The target was an IraD/Gp25-like domain-containing protein from the Vibrio harveyi group.

Target sequence: MNNALKLFDYGYNAQLVDDIKQSIFAIIFTSKGEKIYMPEYGANALDYIDKPHYECQQLMVAISEQVAEYEPRVKLSTIDVITGDSLTVGKIAISMSFKIMPLNVYTSLVFSDTGTVTTA

Starting nanobody, numbered sequentially along the chain: QVKLEESGGGLVQAGGSLRLSCAASGSIDSDFIMGWFRQAPGKEREFVADIEWSDDKIYYADSVKGRFTIYRDNYKNTVYLQMNSLKPEDTAVYYCNAFSKTSISLYWGQGTQVTVSS

In silico complex, binder last:
Amino acid sequence: MNNALKLFDYGYNAQLVDDIKQSIFAIIFTSKGEKIYMPEYGANALDYIDKPHYECQQLMVAISEQVAEYEPRVKLSTIDVITGDSLTVGKIAISMSFKIMPLNVYTSLVFSDTGTVTTA
Amino acid sequence: QVKLEESGGGLVQAGGSLRLSCAASGSIDSDFIMGWFRQAPGKEREFVADIEWSDDKIYYADSVKGRFTIYRDNYKNTVYLQMNSLKPEDTAVYYCNAFSKTSISLYWGQGTQVTVSS
């Protein structure tokens, strides 16, 4: 029983984590209206690259709301926006900590506009 | 929920001073960014100043640098805006704003009127 569950968990958990990463990445970087059948989907993080610092707060709220609506397998704990001289790669990145509910695991990831998702 | 209450607005002659206060109450944590926006008749709401609670990092709009000072009370959830050398162009409704990092939420006050007569 334990060996069968462990084998299934490896395949399922790896696919689940990768799917969640892709889902959150899409939420962050998709513009409203790009997903024709879900016109309210997306936080459009790229629109904030050259905005004043106080607009990043609006982006963080938008991402939190979008994740709650469109990615219910996670519960967001913290979020931060990284721009400008604070970045070594890309022009904007979103740092997030969240719980993966099906696995009862906490993780911290950085989602970059370059397409990379790295551990924080 | 967080509630914001502004005070200290009023009528003042050009060159005068006012101090605005904004008190935060409700489900308060210690990790806010608090500050001020303003809206003049017929204009869009614009940023004035804010202060980050955790490290006291401060930003000012260029139009108020050198004339306005934002600061907080270390023992209260209150932010102040000291406005010196006031100009008629500073006439607006001033809104307190707060961002809670814990709840990832924005809060706004009701506004307080500042009128600078020439």
């Amino acid at each position: 029983m334990n060996n069968a569950l462990k084998l299934f968990d490896y395949g399922y958990n790896a696919q689940l984590v990768d799917d969640i990463k892709q889902s959150i990445f899409a939420i962050i970087f998709t513009s409203k209206g790009e997903k024709i059948y879900m016109p309210e989907y997306g936080a459009n993080a790229l629109d904030y690259i050259d905005k004043p610092h106080y607009e990043c707060q609006q982006l963080m709220v938008a991402i939190s709301e979008q994740v709650a609506e469109y990615e219910p397998r996670v519960k967001l704990s913290t979020i931060d926006v990284i721009t400008g001289d604070s970045l070594t790669v890309g022009k904007i990145a979103i740092s997030m900590s969240f719980k993966i509910m099906p696995l009862n695991v906490y993780t911290s990831l950085v989602f970059s506009d370059t397409g990379t998702v790295t551990t924080a | 929920q967080v509630k914001l209450e502004e005070s200290g607005g009023g009528l003042v002659q050009a060159g005068g001073s006012l101090r605005l206060s904004c008190a935060a109450s409700g489900s308060i944590d210690s990790d806010f960014i608090m500050g001020w926006f303003r809206q003049a008749p017929g204009k869009e709401r614009e940023f004035v100043a804010d202060i980050e609670w955790s490290d006291d990092k401060i930003y000012y709009a260029d139009s108020v640098k050198g004339r306005f000072t934002i600061y907080r009370d270390n023992y209260k959830n209150t932010v102040y805006l000291q406005m010196n050398s006031l100009k008629p162009e500073d006439t607006a409704v001033y809104y307190c704003n707060a961002f809670s990092k814990t709840s990832i939420s924005l809060y706004w006050g009701q506004g307080t009127q500042v009128t600078v007569s020439s």

Every structure and outcome described here was predicted by computation, not measured.

The first trial put tyrosine in place of Phe99 and phenylalanine in place of Ile104, both in the binder's CDR3. Phe99 had packed against the target's helical Gln57, Met60 and Val61, while Ile104 had bridged Met60 and Ser64 to the strand residues Leu76 and Ile79. In the starting design, these mutations shifted predicted binding very unfavorably. No reliable pose emerged. An added hydroxyl or a bulkier ring may have fitted this largely nonpolar surface poorly. The starting sequence remained the working design.

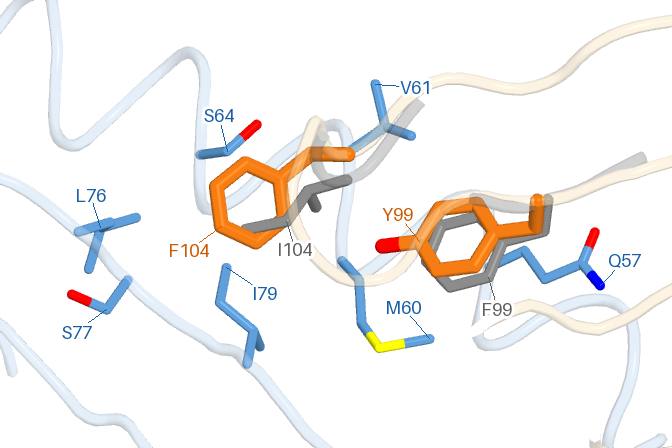
Tyrosine in place of Phe99 and phenylalanine in place of Ile104 near target Met60, Val61 and Ile79, with old side chains gray, new ones orange and target residues blue. The close-ups each come from a single predicted structure, whose polar contacts are dashed; only those that persist from model to model count as bonds in the text.

The second trial placed serine at the binder's Ile33 (CDR1), serine at Asn97 (CDR3) and isoleucine at Phe99. Ile33 and Asn97 had only grazed target Gln57, whereas Phe99 had lain against the helix. The computed verdict was strongly destabilizing for binding. The variant could not be positioned with confidence and was dropped. Losing the broad aromatic face at 99 was a plausible cause, though the serines may have contributed.

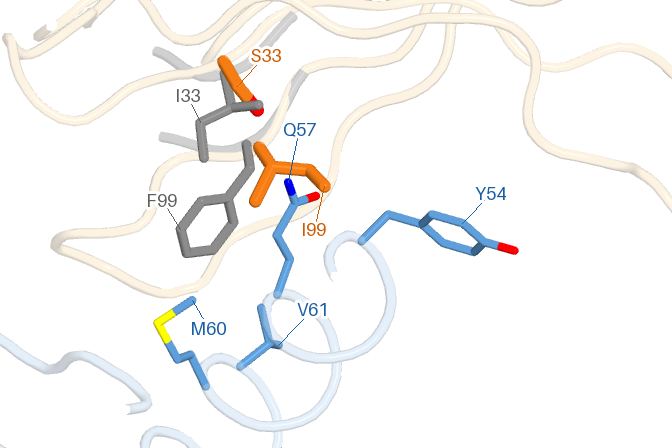
Isoleucine in place of Phe99 and serine in place of Ile33, overlaid on the earlier pose near target Gln57, Met60 and Val61.

The third trial used glycine in place of the binder's Asp56, a CDR2 residue without steady target contact, and leucine in place of Ile104, which spanned helix and strand. With these mutations, the predicted interaction was severely undermined. The pose became uncertain, and neither was kept. Leucine is as hydrophobic as isoleucine but branches farther from the backbone, so shape may have mattered. Glycine could also have loosened CDR2.

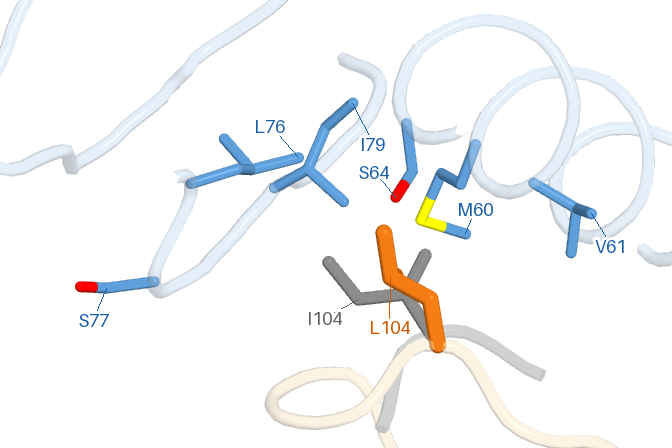
Leucine in place of Ile104 near target Met60, Ser64, Leu76 and Ile79.

The fourth trial introduced valine in place of the binder's Ile33 and arginine in place of Ser105 in CDR3. The old residues had brushed target Gln57 and Val61, respectively. Tighter binding was computed for this pair, and it became the working design. The new side chains still only brushed the same residues, and the binder's Leu106 stopped packing against Gln57. The contacts did not explain the gain.

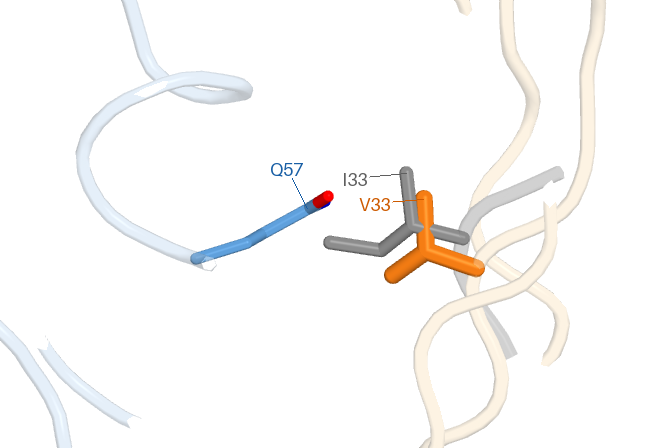
Valine in place of Ile33 beside target Gln57.

The fifth trial put glycine in place of the binder's Val33, phenylalanine in place of Tyr59 (CDR2) and arginine in place of Asn97. Tyr59 had packed against target His53, and the other two had scarcely reached Gln57. Placed in the working design, the mutations shifted predicted binding favorably, and all were carried forward. Arg97 packed against target Tyr54 and hydrogen-bonded to its backbone and to Gln57. Phe59 stayed on His53, while Gly33 had no steady contact. Elsewhere, binder Glu52 gained a hydrogen bond to Gln57, and binder Lys101 formed a salt bridge with target Asp80. Arginine's reach and hydrogen-bond donors probably helped, perhaps with room made by glycine, but no mutation was tested alone.

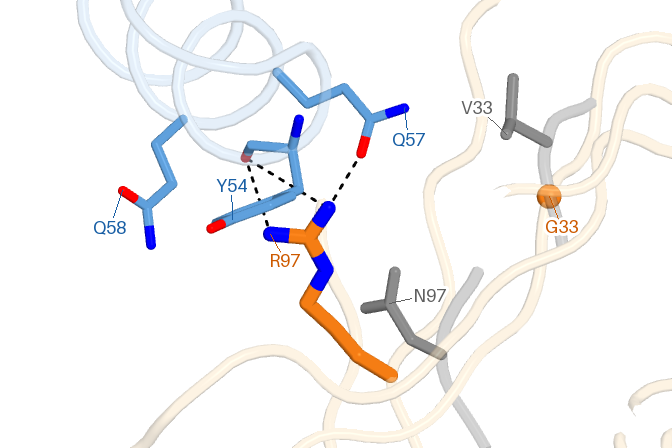
Arginine in place of Asn97 and glycine in place of Val33 near target Tyr54, Gln57 and Gln58.

The sixth trial combined tyrosine in place of the binder's Phe59, asparagine in place of Arg97 and phenylalanine in place of Ile104. Phe59 had rested on target His53, Arg97 had held Tyr54 and Gln57, and Ile104 had covered Met60, Val61, Ser64, Leu76 and Ile79. This variant was predicted to be highly destabilizing for binding and was set aside. It had no dependable pose. Asparagine probably could not replace arginine's bonds, and the ring at 104 may have crowded its site.

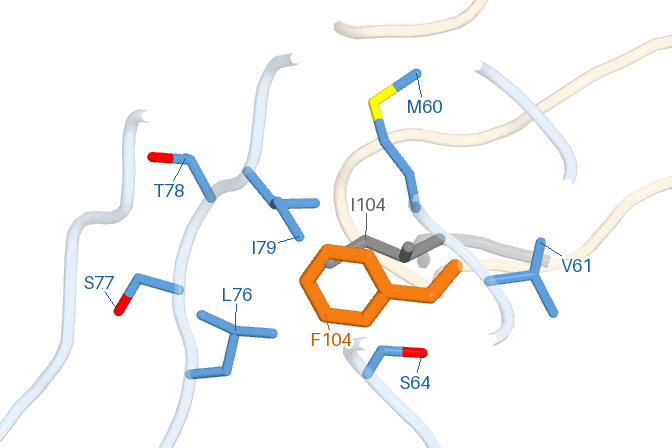
Phenylalanine in place of Ile104 near target Met60, Val61, Leu76 and Ile79.

The seventh trial changed the binder's CDR3, with threonine in place of Arg97, leucine in place of Phe99 and alanine in place of Ile104. Together, the old residues had covered the target helix from Tyr54 to Ser64 and the adjacent strand. Owing to these mutations, the modelled interaction was badly weakened, and the working design stood. No clear binding arrangement appeared. Every replacement was smaller, which probably left too little surface against the target.

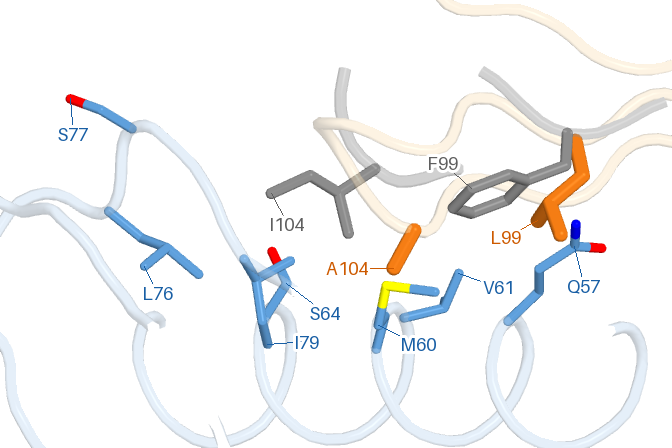
Alanine in place of Ile104 and leucine in place of Phe99, overlaid on the earlier pose near target Met60, Val61 and Ile79.

The eighth trial used only tyrosine in place of the binder's Phe59, which packed on target His53, and asparagine in place of Arg97, which bonded to Tyr54 and Gln57. Much weaker binding was computed, so neither was kept. Tyr59 still packed on His53, but Asn97 made no steady contact, pointing to arginine's removal as the likelier cause. This variant retained a pose, whereas the sixth differed only by phenylalanine at 104 and had none, suggesting that the ring was an additional liability.

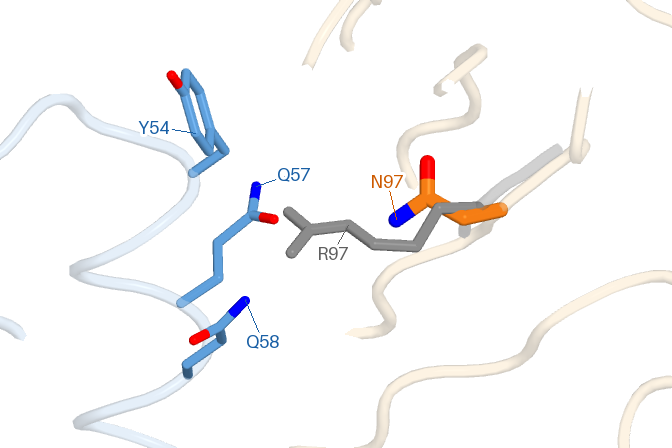
Asparagine in place of Arg97 near target Tyr54, Gln57 and Gln58.

The ninth trial put asparagine in place of the binder's Asp50 (CDR2), isoleucine in place of Phe59 and valine in place of Leu106 (CDR3). Asp50 had hydrogen-bonded to target His53, against which both it and Phe59 packed, and Leu106 had lain on Gln58 and Val61. In the working design, these mutations moved predicted binding sharply for the worse. The variant lacked a trustworthy pose and was discarded. Removing a charge and a ring beside His53 may have hurt, as may the shorter reach of valine.

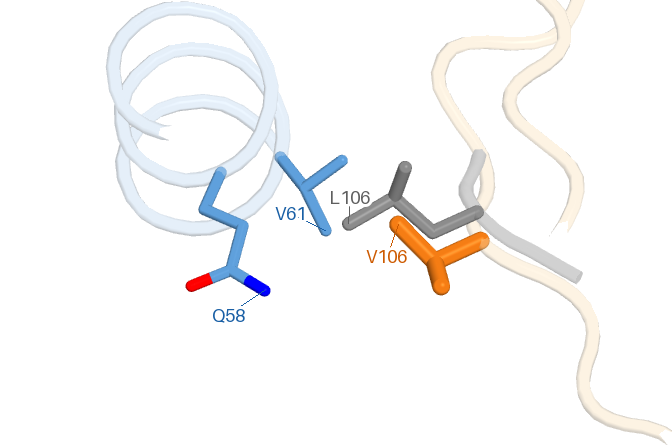
Valine in place of Leu106 beside target Gln58 and Val61.

The tenth trial paired asparagine in place of the binder's Arg97 with arginine in place of Ser100 in CDR3. Arg97 had engaged target Tyr54 and Gln57, while Ser100 had no consistent contact. The prediction classed the pair as strongly destabilizing for binding, and it was not adopted. The pose was unresolved. An arginine elsewhere in the loop apparently could not substitute, suggesting that placement mattered more than overall charge.

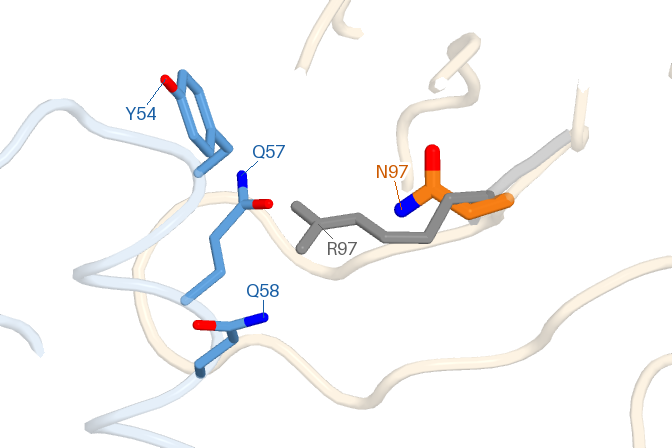
Asparagine in place of Arg97, overlaid on the earlier pose near target Tyr54, Gln57 and Gln58.

The eleventh trial tested lysine in place of the binder's Arg97, the partner of target Tyr54 and Gln57, and valine in place of Thr102, a CDR3 residue that grazed target Ser77. These mutations greatly undermined the predicted interaction and were dropped. Lys97 kept the hydrogen bond to Gln57 but lost both the packing and the backbone bond with Tyr54. Val102 still grazed Ser77, and binder Ile104 lost its packing on Val61. Lysine's single amino group probably could not span the partners reached by arginine's flat guanidinium group.

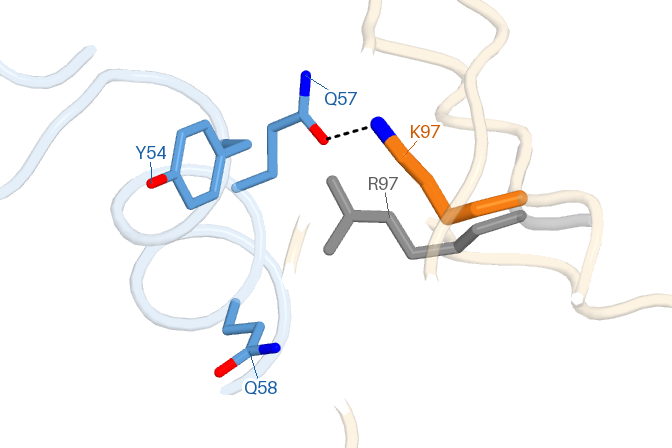
Lysine in place of Arg97 near target Tyr54, Gln57 and Gln58.

The twelfth trial introduced glutamine in place of the binder's Asp50 and leucine in place of Arg97. The old side chains had hydrogen-bonded to target His53 and to Tyr54 and Gln57, respectively. The computation gave far weaker binding, and the working design was retained. No convincing pose was found. Leucine's side chain cannot hydrogen-bond, and glutamine, longer than aspartate and neutral, may have met His53 poorly.

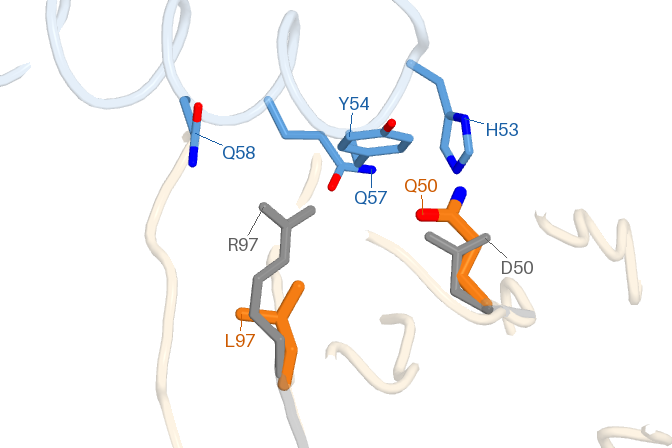
Leucine in place of Arg97 and glutamine in place of Asp50, overlaid on the earlier pose near target His53, Tyr54 and Gln57.

The thirteenth trial put tryptophan in place of the binder's Arg97, which held target Tyr54 and Gln57, and histidine in place of Thr102, which lightly touched Ser77. Added to the working design, they shifted predicted binding very unfavorably and were not kept. The binder's placement was uncertain. Tryptophan offers a flat surface but probably lacked arginine's flexible reach and multiple donors. Histidine's share could not be separated.

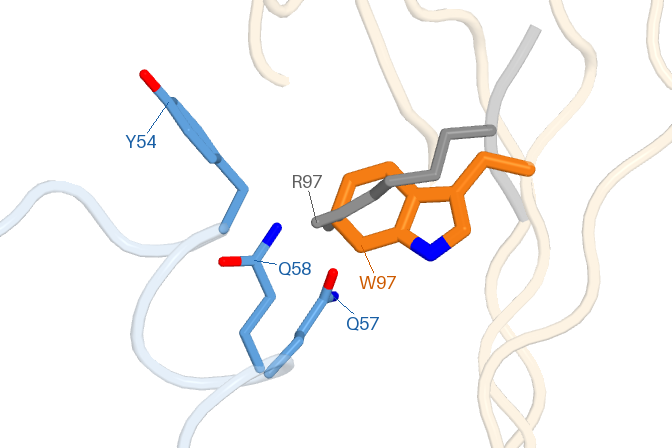
Tryptophan in place of Arg97 near target Tyr54, Gln57 and Gln58.

The fourteenth trial used serine in place of both Asp50 and Phe99 of the binder. Asp50 had bonded to target His53, and Phe99 had covered Gln57, Met60 and Val61. The modelled verdict was heavily destabilizing for binding, so the working design was unchanged. There was no reliable pose even with Arg97 present. Serine was probably too short at 50, too small and polar at 99, or both.

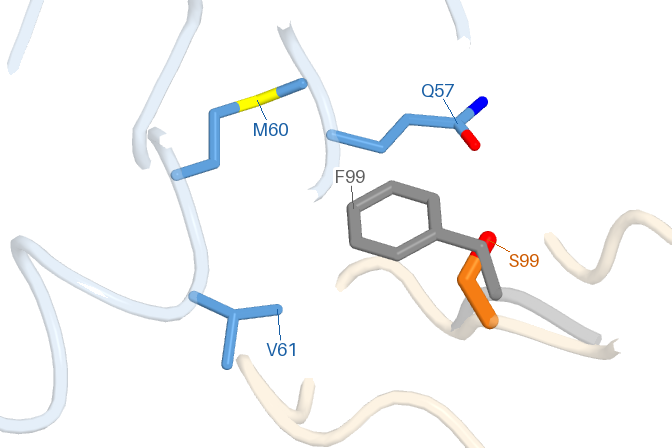
Serine in place of Phe99, overlaid on the earlier pose near target Gln57, Met60 and Val61.

The fifteenth trial combined leucine in place of the binder's Arg97 with alanine in place of Phe99. These neighbors had shared target Gln57, with arginine extending to Tyr54 and phenylalanine to Met60 and Val61. Because of the mutations, the predicted interaction was deeply undermined, and they were abandoned. No pose was well supported, probably because hydrogen bonds and aromatic packing were removed from the same helix.

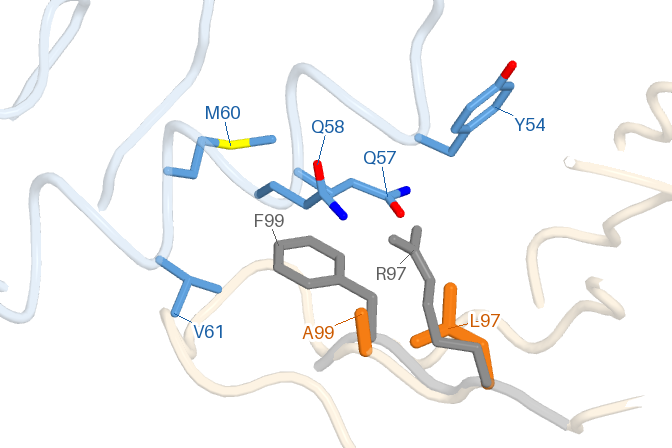
Leucine in place of Arg97 and alanine in place of Phe99, overlaid on the earlier pose near target Tyr54, Gln57 and Met60.

The sixteenth trial put asparagine in place of the binder's Arg97, which bonded to target Tyr54 and Gln57, and leucine in place of Ile104, which packed between helix and strand. Far weaker binding was computed, and neither mutation was kept. The pose was again uncertain. Losing arginine could account for the decline, although the recurrence of leucine from the third trial also hinted at a shape preference at 104.

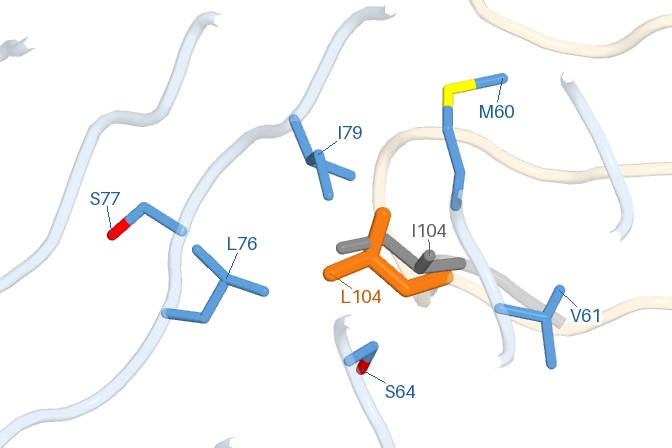
Leucine in place of Ile104 near target Met60, Val61, Leu76 and Ile79.

The best design overall came from the fifth trial and differed from the start by Gly33, Phe59, Arg97 and Arg105. Its predicted binding was far better than the starting nanobody's, and its interface was modelled with confidence.

Final sequence: QVKLEESGGGLVQAGGSLRLSCAASGSIDSDFGMGWFRQAPGKEREFVADIEWSDDKIFYADSVKGRFTIYRDNYKNTVYLQMNSLKPEDTAVYYCRAFSKTSIRLYWGQGTQVTVSS

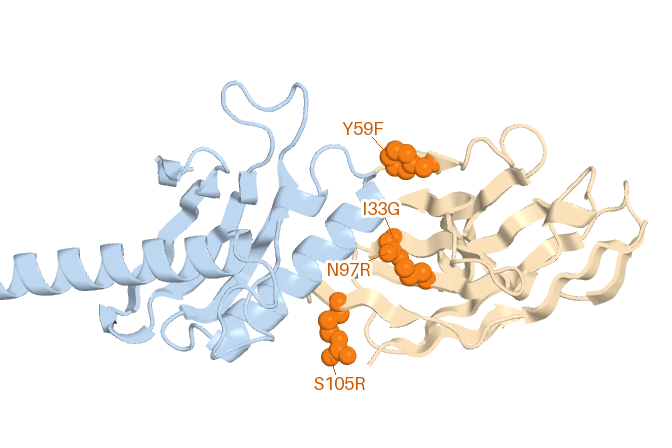
The final complex, with the target pale blue, the binder pale orange and side chains that differ from the start as orange spheres.

The predictions favored a binder that followed the target helix from His53 to Ser64 and reached onto the neighboring strand. Around target His53 and Tyr54, they favored aromatic packing from binder Phe37 and Phe47 in the framework and from Phe59, with Asp50 hydrogen-bonding to His53. At binder position 97 they favored arginine, which joined Tyr54 to Gln57. Farther along, target Met60, Val61, Leu76 and Ile79 suited closely fitting hydrophobic side chains, supplied by binder Phe99, Ile104 and Leu106. Binder Glu52 and Lys101 added polar links to target Gln57 and Asp80, though neither was varied.

The predictions argued against replacing Arg97, even with lysine, and against changing the charge at 50, the ring at 99 or the shape at 104. Mutations always came in combination, so these preferences were inferences. Binder positions 33 and 105, which made little contact, accepted change in the designs that were carried forward.